# Side-chain changes in a minibinder for a Streptomyces LuxR-type regulator

An arginine near the end of a helix stood out at this site on a LuxR C-terminal-related transcriptional regulator from Streptomyces. It bordered a patch of alanine, valine and leucine, and supplied the target's only salt bridge to the starting design. All structures and binding effects described here were computed, with none measured in the lab.

Target, possibly one domain of the full protein: MTTPAALTPRQRQVLVLAANGHGDTSIGHAIGISRATVRRHLQGAFGVLGVRDRTQAVAVALRLGEVALGDVRVPVTSPLGPQQTREGPSVAA

Starting minibinder, 66 residues: SAEEDAKALIIVIETFIQRLMDDPEEQYRGFEKFAKELIEAGLSEETKKLLEEALKRAKEKLEASQ

Predicted structure:
């Protein structure tokens, strides 16, 4: 009997960023952990999801709803990368 | 299912096309490998076409970044 995967909050956080195309360095910077720790979370997520690599992990996580489609929505194209912070009004940005 | 996995993979590939990636060649090979496995597992003609088109665009993005 196989139950749906139950990722830890940190594993999900890392997968959301990976699904948005961020590498291990960018992920670590975004959530304040080392690149090695990011890799450890990814490897743990692989075990939870029953997959062998990052591409499968992200796709399966999306399919299972562990990563929501809204979390992967197209980022605003900008020279500084994806940023949807509320530093300015959305209508004026 | 393979059909649902393929739809999710298309989203991942489209995100790759729109973003700068740390390991673009490695990520593309991962897309290609998983896509081939899903196609062999059986996809609707519509989903197979969409997945192949996404891979083609990802390859073009990779070549443009080199």
């Amino acid at each position: 009997m196989t139950t749906p995967a139950a990722l830890t909050p940190r594993q999900r956080q890392v997968l959301v960023l990976a699904a948005n195309g961020h590498g291990d360095t960018s992920i670590g910077h975004a959530i304040g952990i080392s690149r090695a720790t990011v890799r450890r979370h990814l490897q743990g997520a692989f075990g939870v999801l029953g997959v062998r690599d990052r591409t499968q992990a992200v796709a399966v996580a999306l399919r299972l709803g562990e990563v929501a489609l809204g979390d992967v929505r197209v980022p605003v194209t900008s020279p500084l990368g994806p940023q949807q912070t509320r530093e300015g009004p959305s209508v004026a940005a | 299912s393979a059909e649902e996995d393929a739809k999710a993979l298309i989203i991942v590939i489209e995100t790759f096309i729109q973003r700068l990636m740390d390991d673009p060649e490695e990520q593309y090979r991962g897309f290609e490998k998983f896509a081939k496995e899903l196609i062999e597992a059986g996809l609707s003609e519509e989903t197979k076409k969409l997945l192949e088109e996404a891979l083609k665009r990802a390859k073009e993005k990779l070549e443009a970044s080199q």

The binder's first helix lay against target Val58, Ala59, Leu62, Arg63 and Leu69. Its following loop met target Asn20, Gly21 and Gly23, and its second helix covered Thr55 and Gln56. Each variant was made from the incumbent, the best design up to that point.

## E4S/L9A/F34L

In the binder's first helix, Glu4 rested on target Arg63 and Leu9 grazed Thr55 and Ala59. In its second, Phe34 covered target Thr55, Gln56 and Ala59. Shrinking all three was predicted to be strongly deleterious, and no reliable binding arrangement emerged. Lost packing was a plausible cause, though no single change could be blamed.

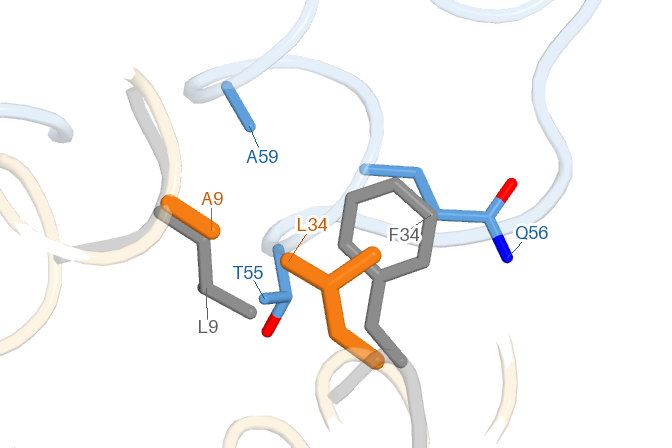
F34L and L9A overlaid on the earlier pose, with old side chains gray, new ones orange, and target Thr55, Gln56 and Ala59 blue. Each close-up shows one of several predicted models, with close polar atoms joined by dashes; a bond that most other predictions lack is treated as absent in the text.

## S1T/E4M/I11R

Binder Ser1 brushed target Arg63, Glu4 leaned on that same arginine, and first-helix Ile11 sat against target Leu69. This variant was predicted to be highly deleterious and could not be placed with confidence. Putting a charged arginine among hydrophobic side chains may have been costly, although the other changes could have contributed.

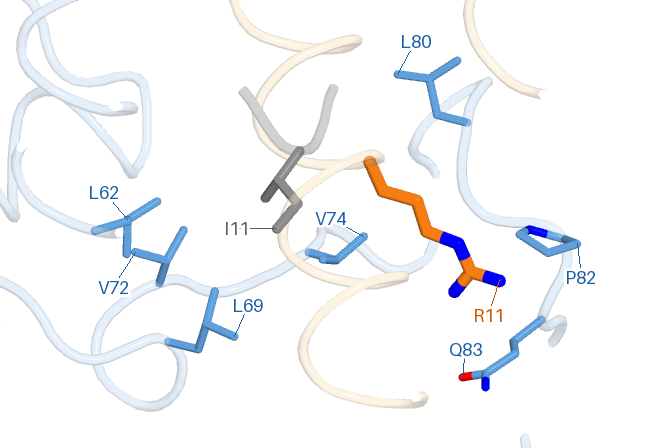
I11R with target Leu62, Leu69, Val72, Val74 and Leu80.

## A8L/V12D/G30N

On the binder's first helix, Ala8 fitted against target Ala59 and Leu62, and Val12 against Val58. Its second-helix Gly30 only skimmed target Thr55. The prediction was strongly deleterious, with no dependable complex. Leucine may have been too large for the space, and aspartate would have had to shed water to face a nonpolar valine.

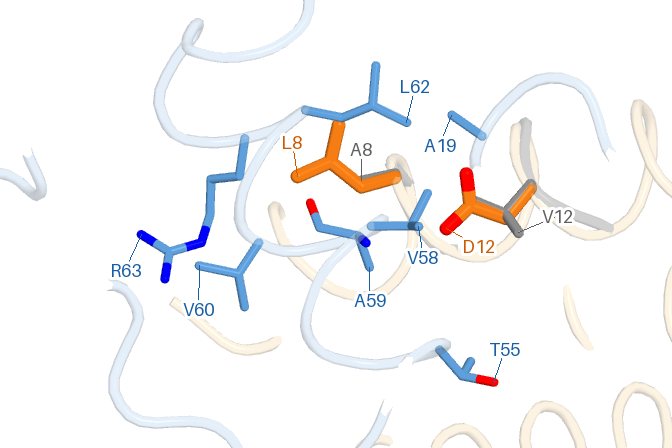
V12D and A8L overlaid on the earlier pose, near target Val58, Ala59, Leu62 and Arg63.

## R19Y/G30E/F34I

From the binder's loop, Arg19 hydrogen-bonded to the backbone and side chain of target Asn20. Binder Gly30 lay at the edge of target Thr55, while Phe34 spanned Thr55, Gln56 and Ala59. Together the replacements were predicted to be severely deleterious, leaving the binder's placement uncertain. Both variants lacking Phe34 had fared badly, hinting that its ring mattered, but neither isolated it.

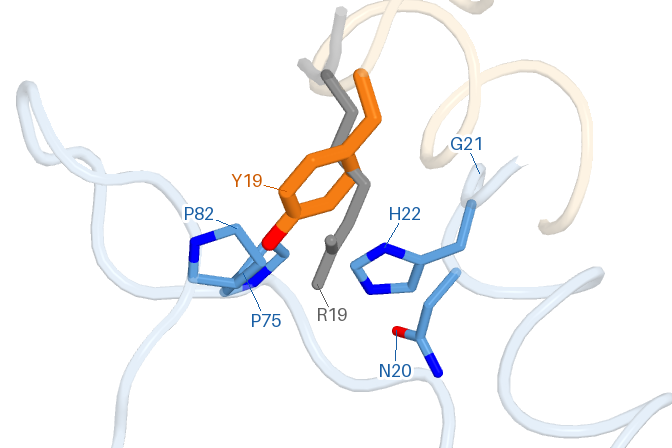
R19Y overlaid on the earlier pose, near target Asn20, Gly21 and His22.

## A8E

Here only binder Ala8 changed, its methyl group having nestled against target Ala59 and Leu62. Glutamate was predicted to be strongly deleterious, and no trustworthy pose remained. The likely explanation was a tight, nonpolar spot with little room for a longer side chain, especially a charged one. The starting design was still the incumbent.

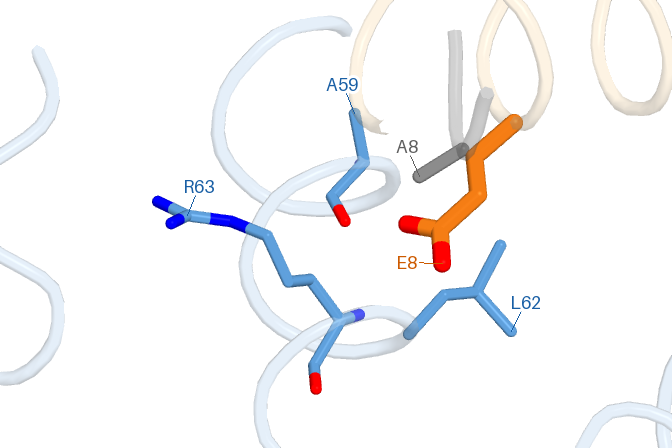
A8E with target Ala59, Leu62 and Arg63.

## M21G

Met21, in the binder's loop, lay against the target's Gly21. Removing its side chain was predicted to be beneficial, and this variant became the incumbent. The new glycine made only faint contact with target Gly21, so direct contacts did not explain the gain. Glycine permits unusual backbone angles and perhaps let the loop settle more comfortably.

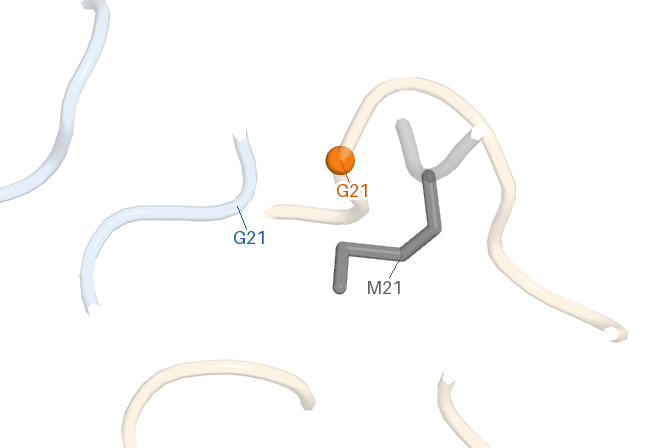
Binder M21G beside target Gly21.

## T15V

In the new incumbent, Thr15 of the binder's first helix touched target Val72. Valine was predicted to be beneficial and was carried forward. It kept that contact and also reached target Val74. Exchanging a hydroxyl for a methyl preserved the branched shape while probably giving these two nonpolar residues a better partner.

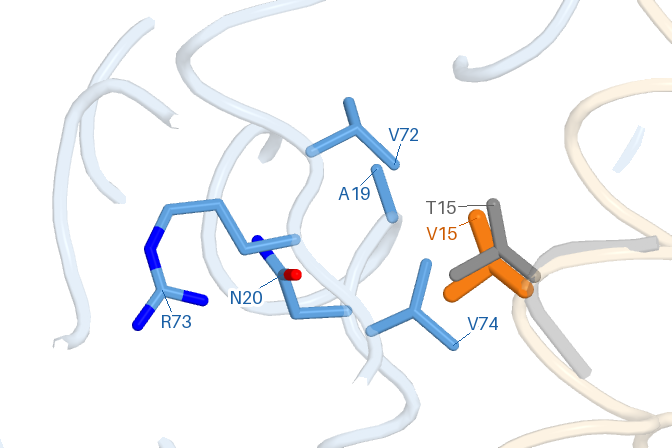
T15V with target Ala19, Asn20, Val72 and Val74.

## Q18A/D22E/F31H

Binder Gln18 grazed target Val74 and Pro75, and Phe31 grazed Thr55. Asp22, in the binder's loop, lay against target His22 and Gly23 and hydrogen-bonded to Ser26 and the backbones of Gly21 and Gly23. The combination was predicted to be deleterious and was dropped. Glu22 kept the backbone bonds but lost target Ser26 and His22, while Ala18 and His31 made only marginal contact. Glutamate's extra carbon may have spoiled the loop's fit.

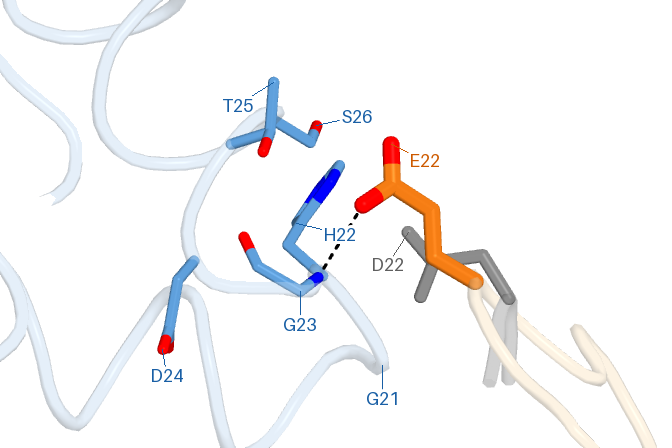
D22E with the target stretch from Gly21 to Ser26.

## S1E/L9F/D22N

Binder Ser1 had slight contact with target Arg63, as did Leu9 with Thr55 and Ala59, whereas Asp22 held its bonds to target Gly21, Gly23 and Ser26. A strongly deleterious effect was predicted, without a well-defined complex. A bulky ring at position 9 or the lost carboxylate at 22 could have been responsible, but the effects were inseparable.

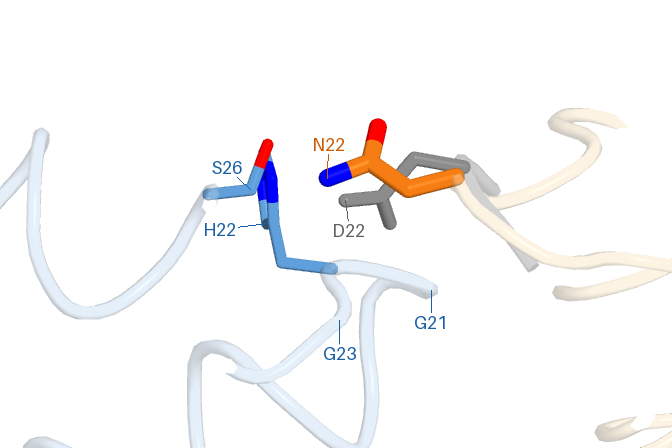
D22N overlaid on the earlier pose, with target Gly21, His22, Gly23 and Ser26.

## I11L/G21S/A41E

Binder Ile11 contacted target Leu69, the binder's Gly21 lightly met the target's Gly21, and second-helix Ala41 had no consistent partner. The set was predicted to be highly deleterious. Leu11 lay against target Leu80 instead, Ser21 stayed peripheral, and Glu41 found no partner. Binder Glu37 also lost its salt bridge to target Arg52. Altered branching at 11 or a less flexible loop might have shifted the binder.

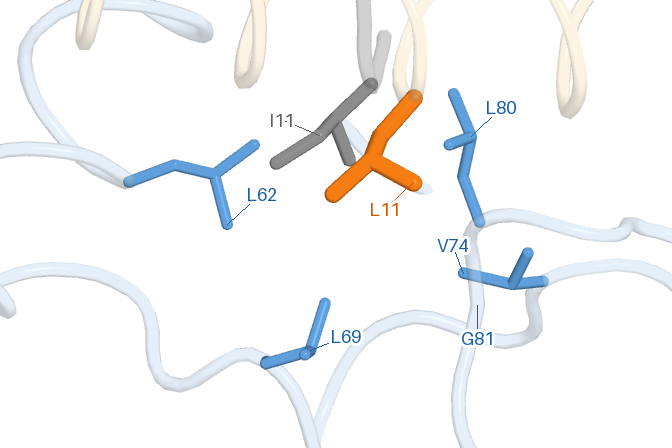
I11L with target Leu62, Leu69, Val74 and Leu80.

## A8N/D22N/E37R

Binder Ala8 rested on target Ala59, and Asp22 bonded to Gly21, Gly23 and Ser26. The binder's second-helix Glu37 paired with target Arg52 and hydrogen-bonded to Gln56. This variant was predicted to be strongly deleterious.

Asn8 bonded to the target's Ala59 backbone and touched Leu62, but Asn22 lost its hydrogen bonds. Arg37 kept the Gln56 bond and paired with target Asp53, while sitting close to the positive Arg52. The loosened loop and charge repulsion probably outweighed the new contacts.

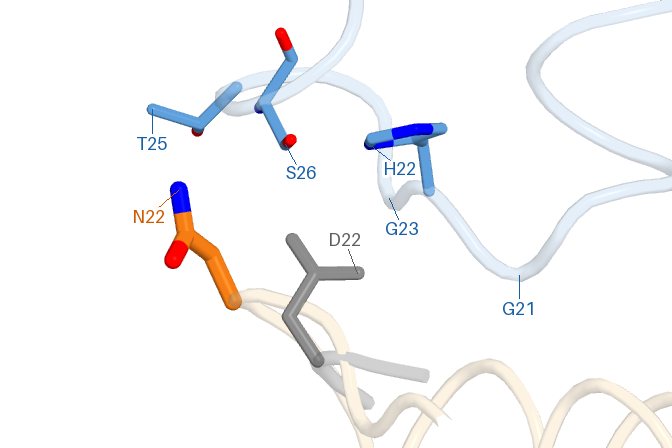
D22N with target Gly21, His22, Gly23, Thr25 and Ser26.

## R19S

In this incumbent, binder Arg19 only brushed target Asn20, His22 and Val74. Serine was predicted to be neutral, and arginine stayed. Ser19 made no lasting contact, while binder Glu14 gained a hydrogen bond to target Ser78. Either the arginine contributed little in this pose or the new bond offset its loss.

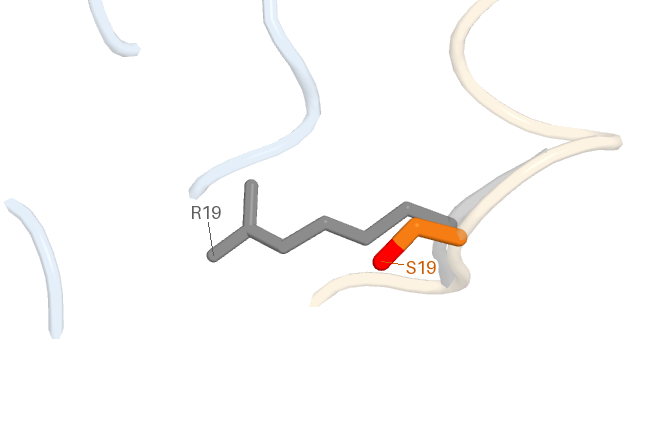
R19S with the old binder overlaid on the new pose and no target residue near enough to draw.

## D5L/G30Q/L50R

The binder's first-helix Asp5 formed a salt bridge with target Arg63, Gly30 skimmed Thr55, and third-helix Leu50 had no regular target contact. The three changes were predicted to be beneficial, and all entered the incumbent.

Leu5 lay across target Val60 and Arg63. Gln30 contacted target Asp53 and Thr55, bonding to the threonine's backbone and side chain, and Arg50 bonded to target Ser78 and touched Pro79. Binder Ile11 and Val12 gained packing, although Val15 lost target Val72 and Asp22 lost its bonds to Gly23 and Ser26. Broader nonpolar coverage and the Thr55 bonds plausibly helped, but the credit belonged to the set.

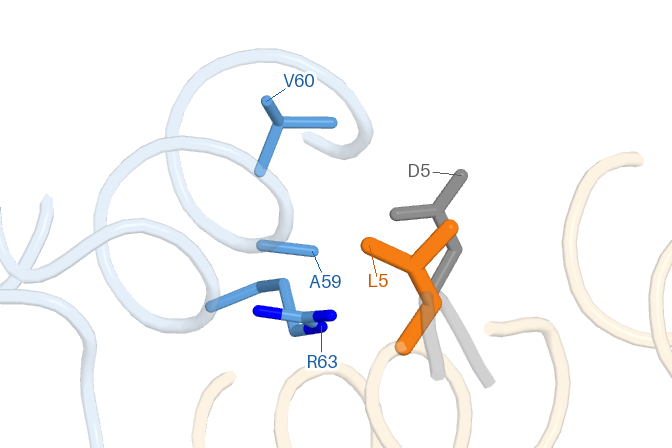
D5L with target Ala59, Val60 and Arg63.

## K61A

Lys61, on the binder's third helix, had no persistent contact with the target. Its replacement was predicted to be neutral and was not kept. Alanine likewise found no partner, as expected away from the interface. Binder Ile11 lost contact with target Leu80 at no evident cost.

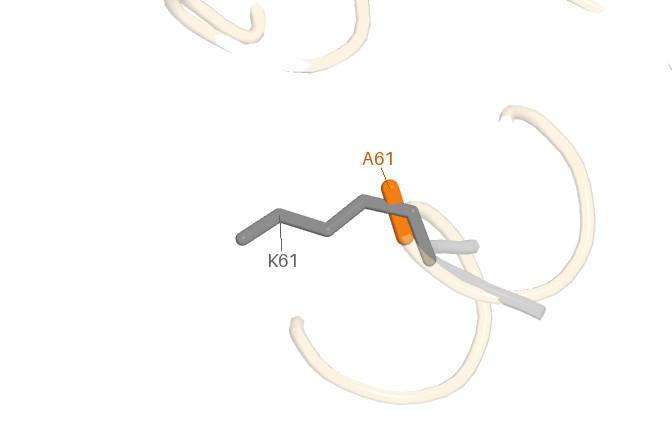
K61A, with no target residue close enough to show.

## S1R/I11M/R19L

Binder Ser1 grazed target Arg63, and Ile11 was by now surrounded by target Leu62, Leu69, Val76, Ser78 and Leu80. Binder Arg19 touched target Gly21 and bonded to His22 and the Asn20 backbone. Changing them was predicted to be severely deleterious, and no convincing arrangement was found. Methionine may have fitted the hydrophobic patch poorly, and leucine's side chain could not replace the arginine's hydrogen bonds.

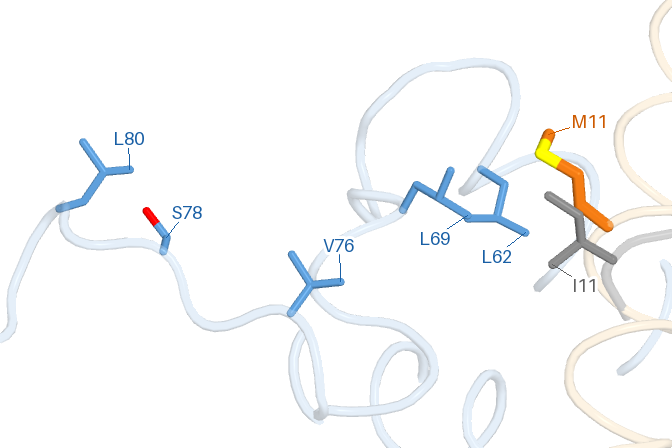
I11M with target Leu62, Leu69, Val76, Ser78 and Leu80.

## Q27R/F31H/K33R

Along the binder's second helix, Gln27 brushed target Thr55, Phe31 rested on it, and Lys33 sat near the similarly charged target Arg52. The prediction for this trio was beneficial, making it the incumbent.

His31 kept the Thr55 packing and added a hydrogen bond, while Arg33 formed a salt bridge with target Asp53. Arg27 lay against target Arg54 despite their like charges. Binder Phe34 gained packing against Thr55 as Gln30 lost it, and Arg50 left target Pro79. Better polar pairing was a reasonable explanation, but F31H had also appeared in a deleterious set, so its own contribution remained unknown.

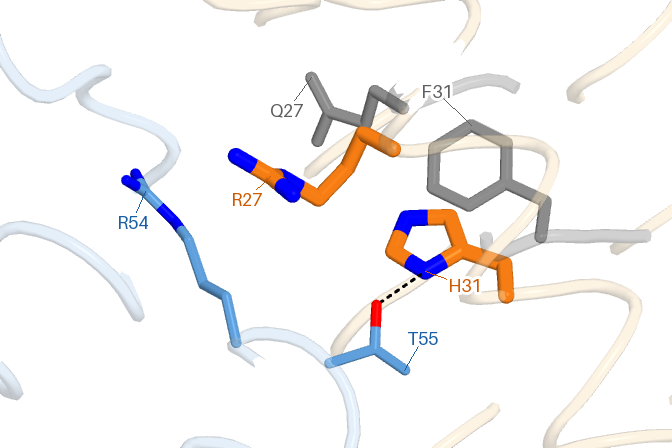
Q27R and F31H with target Arg54 and Thr55.

## The resulting design and what this target favored

That variant was the overall best, carrying D5L/T15V/M21G/Q27R/G30Q/F31H/K33R/L50R. It was predicted to be far better than the start, with a confidently modelled interface.

Final sequence: SAEELAKALIIVIEVFIQRLGDDPEERYRQHERFAKELIEAGLSEETKKRLEEALKRAKEKLEASQ

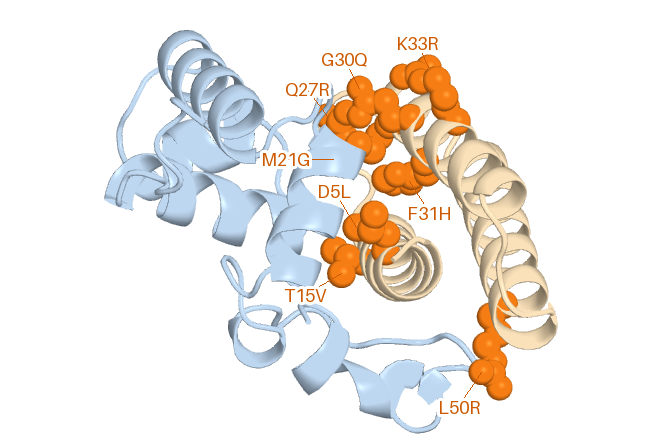
The whole final complex, with the target pale blue, the binder pale orange and side chains that differ from the start as orange spheres.

The predictions favored a closely fitted nonpolar face on the binder's first helix: small Ala8 against target Ala59, Ile11 against Leu62 and Leu69, Val12 against Val58 and Ala59, and Val15 against Val74. Binder Leu5 extended this face to target Val60, while Glu4 paired with Arg63. In the binder's loop they favored glycine at 21, with Arg19 and Asp22 hydrogen-bonding to the target between Asn20 and Thr25. On the second helix they favored hydrogen-bonding side chains at 30 and 31 for target Thr55, arginine at 33 for Asp53, and the Phe34 ring over Thr55 and Gln56.

Single changes supported Ala8, Val15 and Gly21 most directly, and the other preferences rested on grouped changes or modelled contacts. The predictions argued against bulk or charge at binder position 8 and, more tentatively, against charge at 12 or replacing Ile11, Asp22 or Phe34, even with similar residues.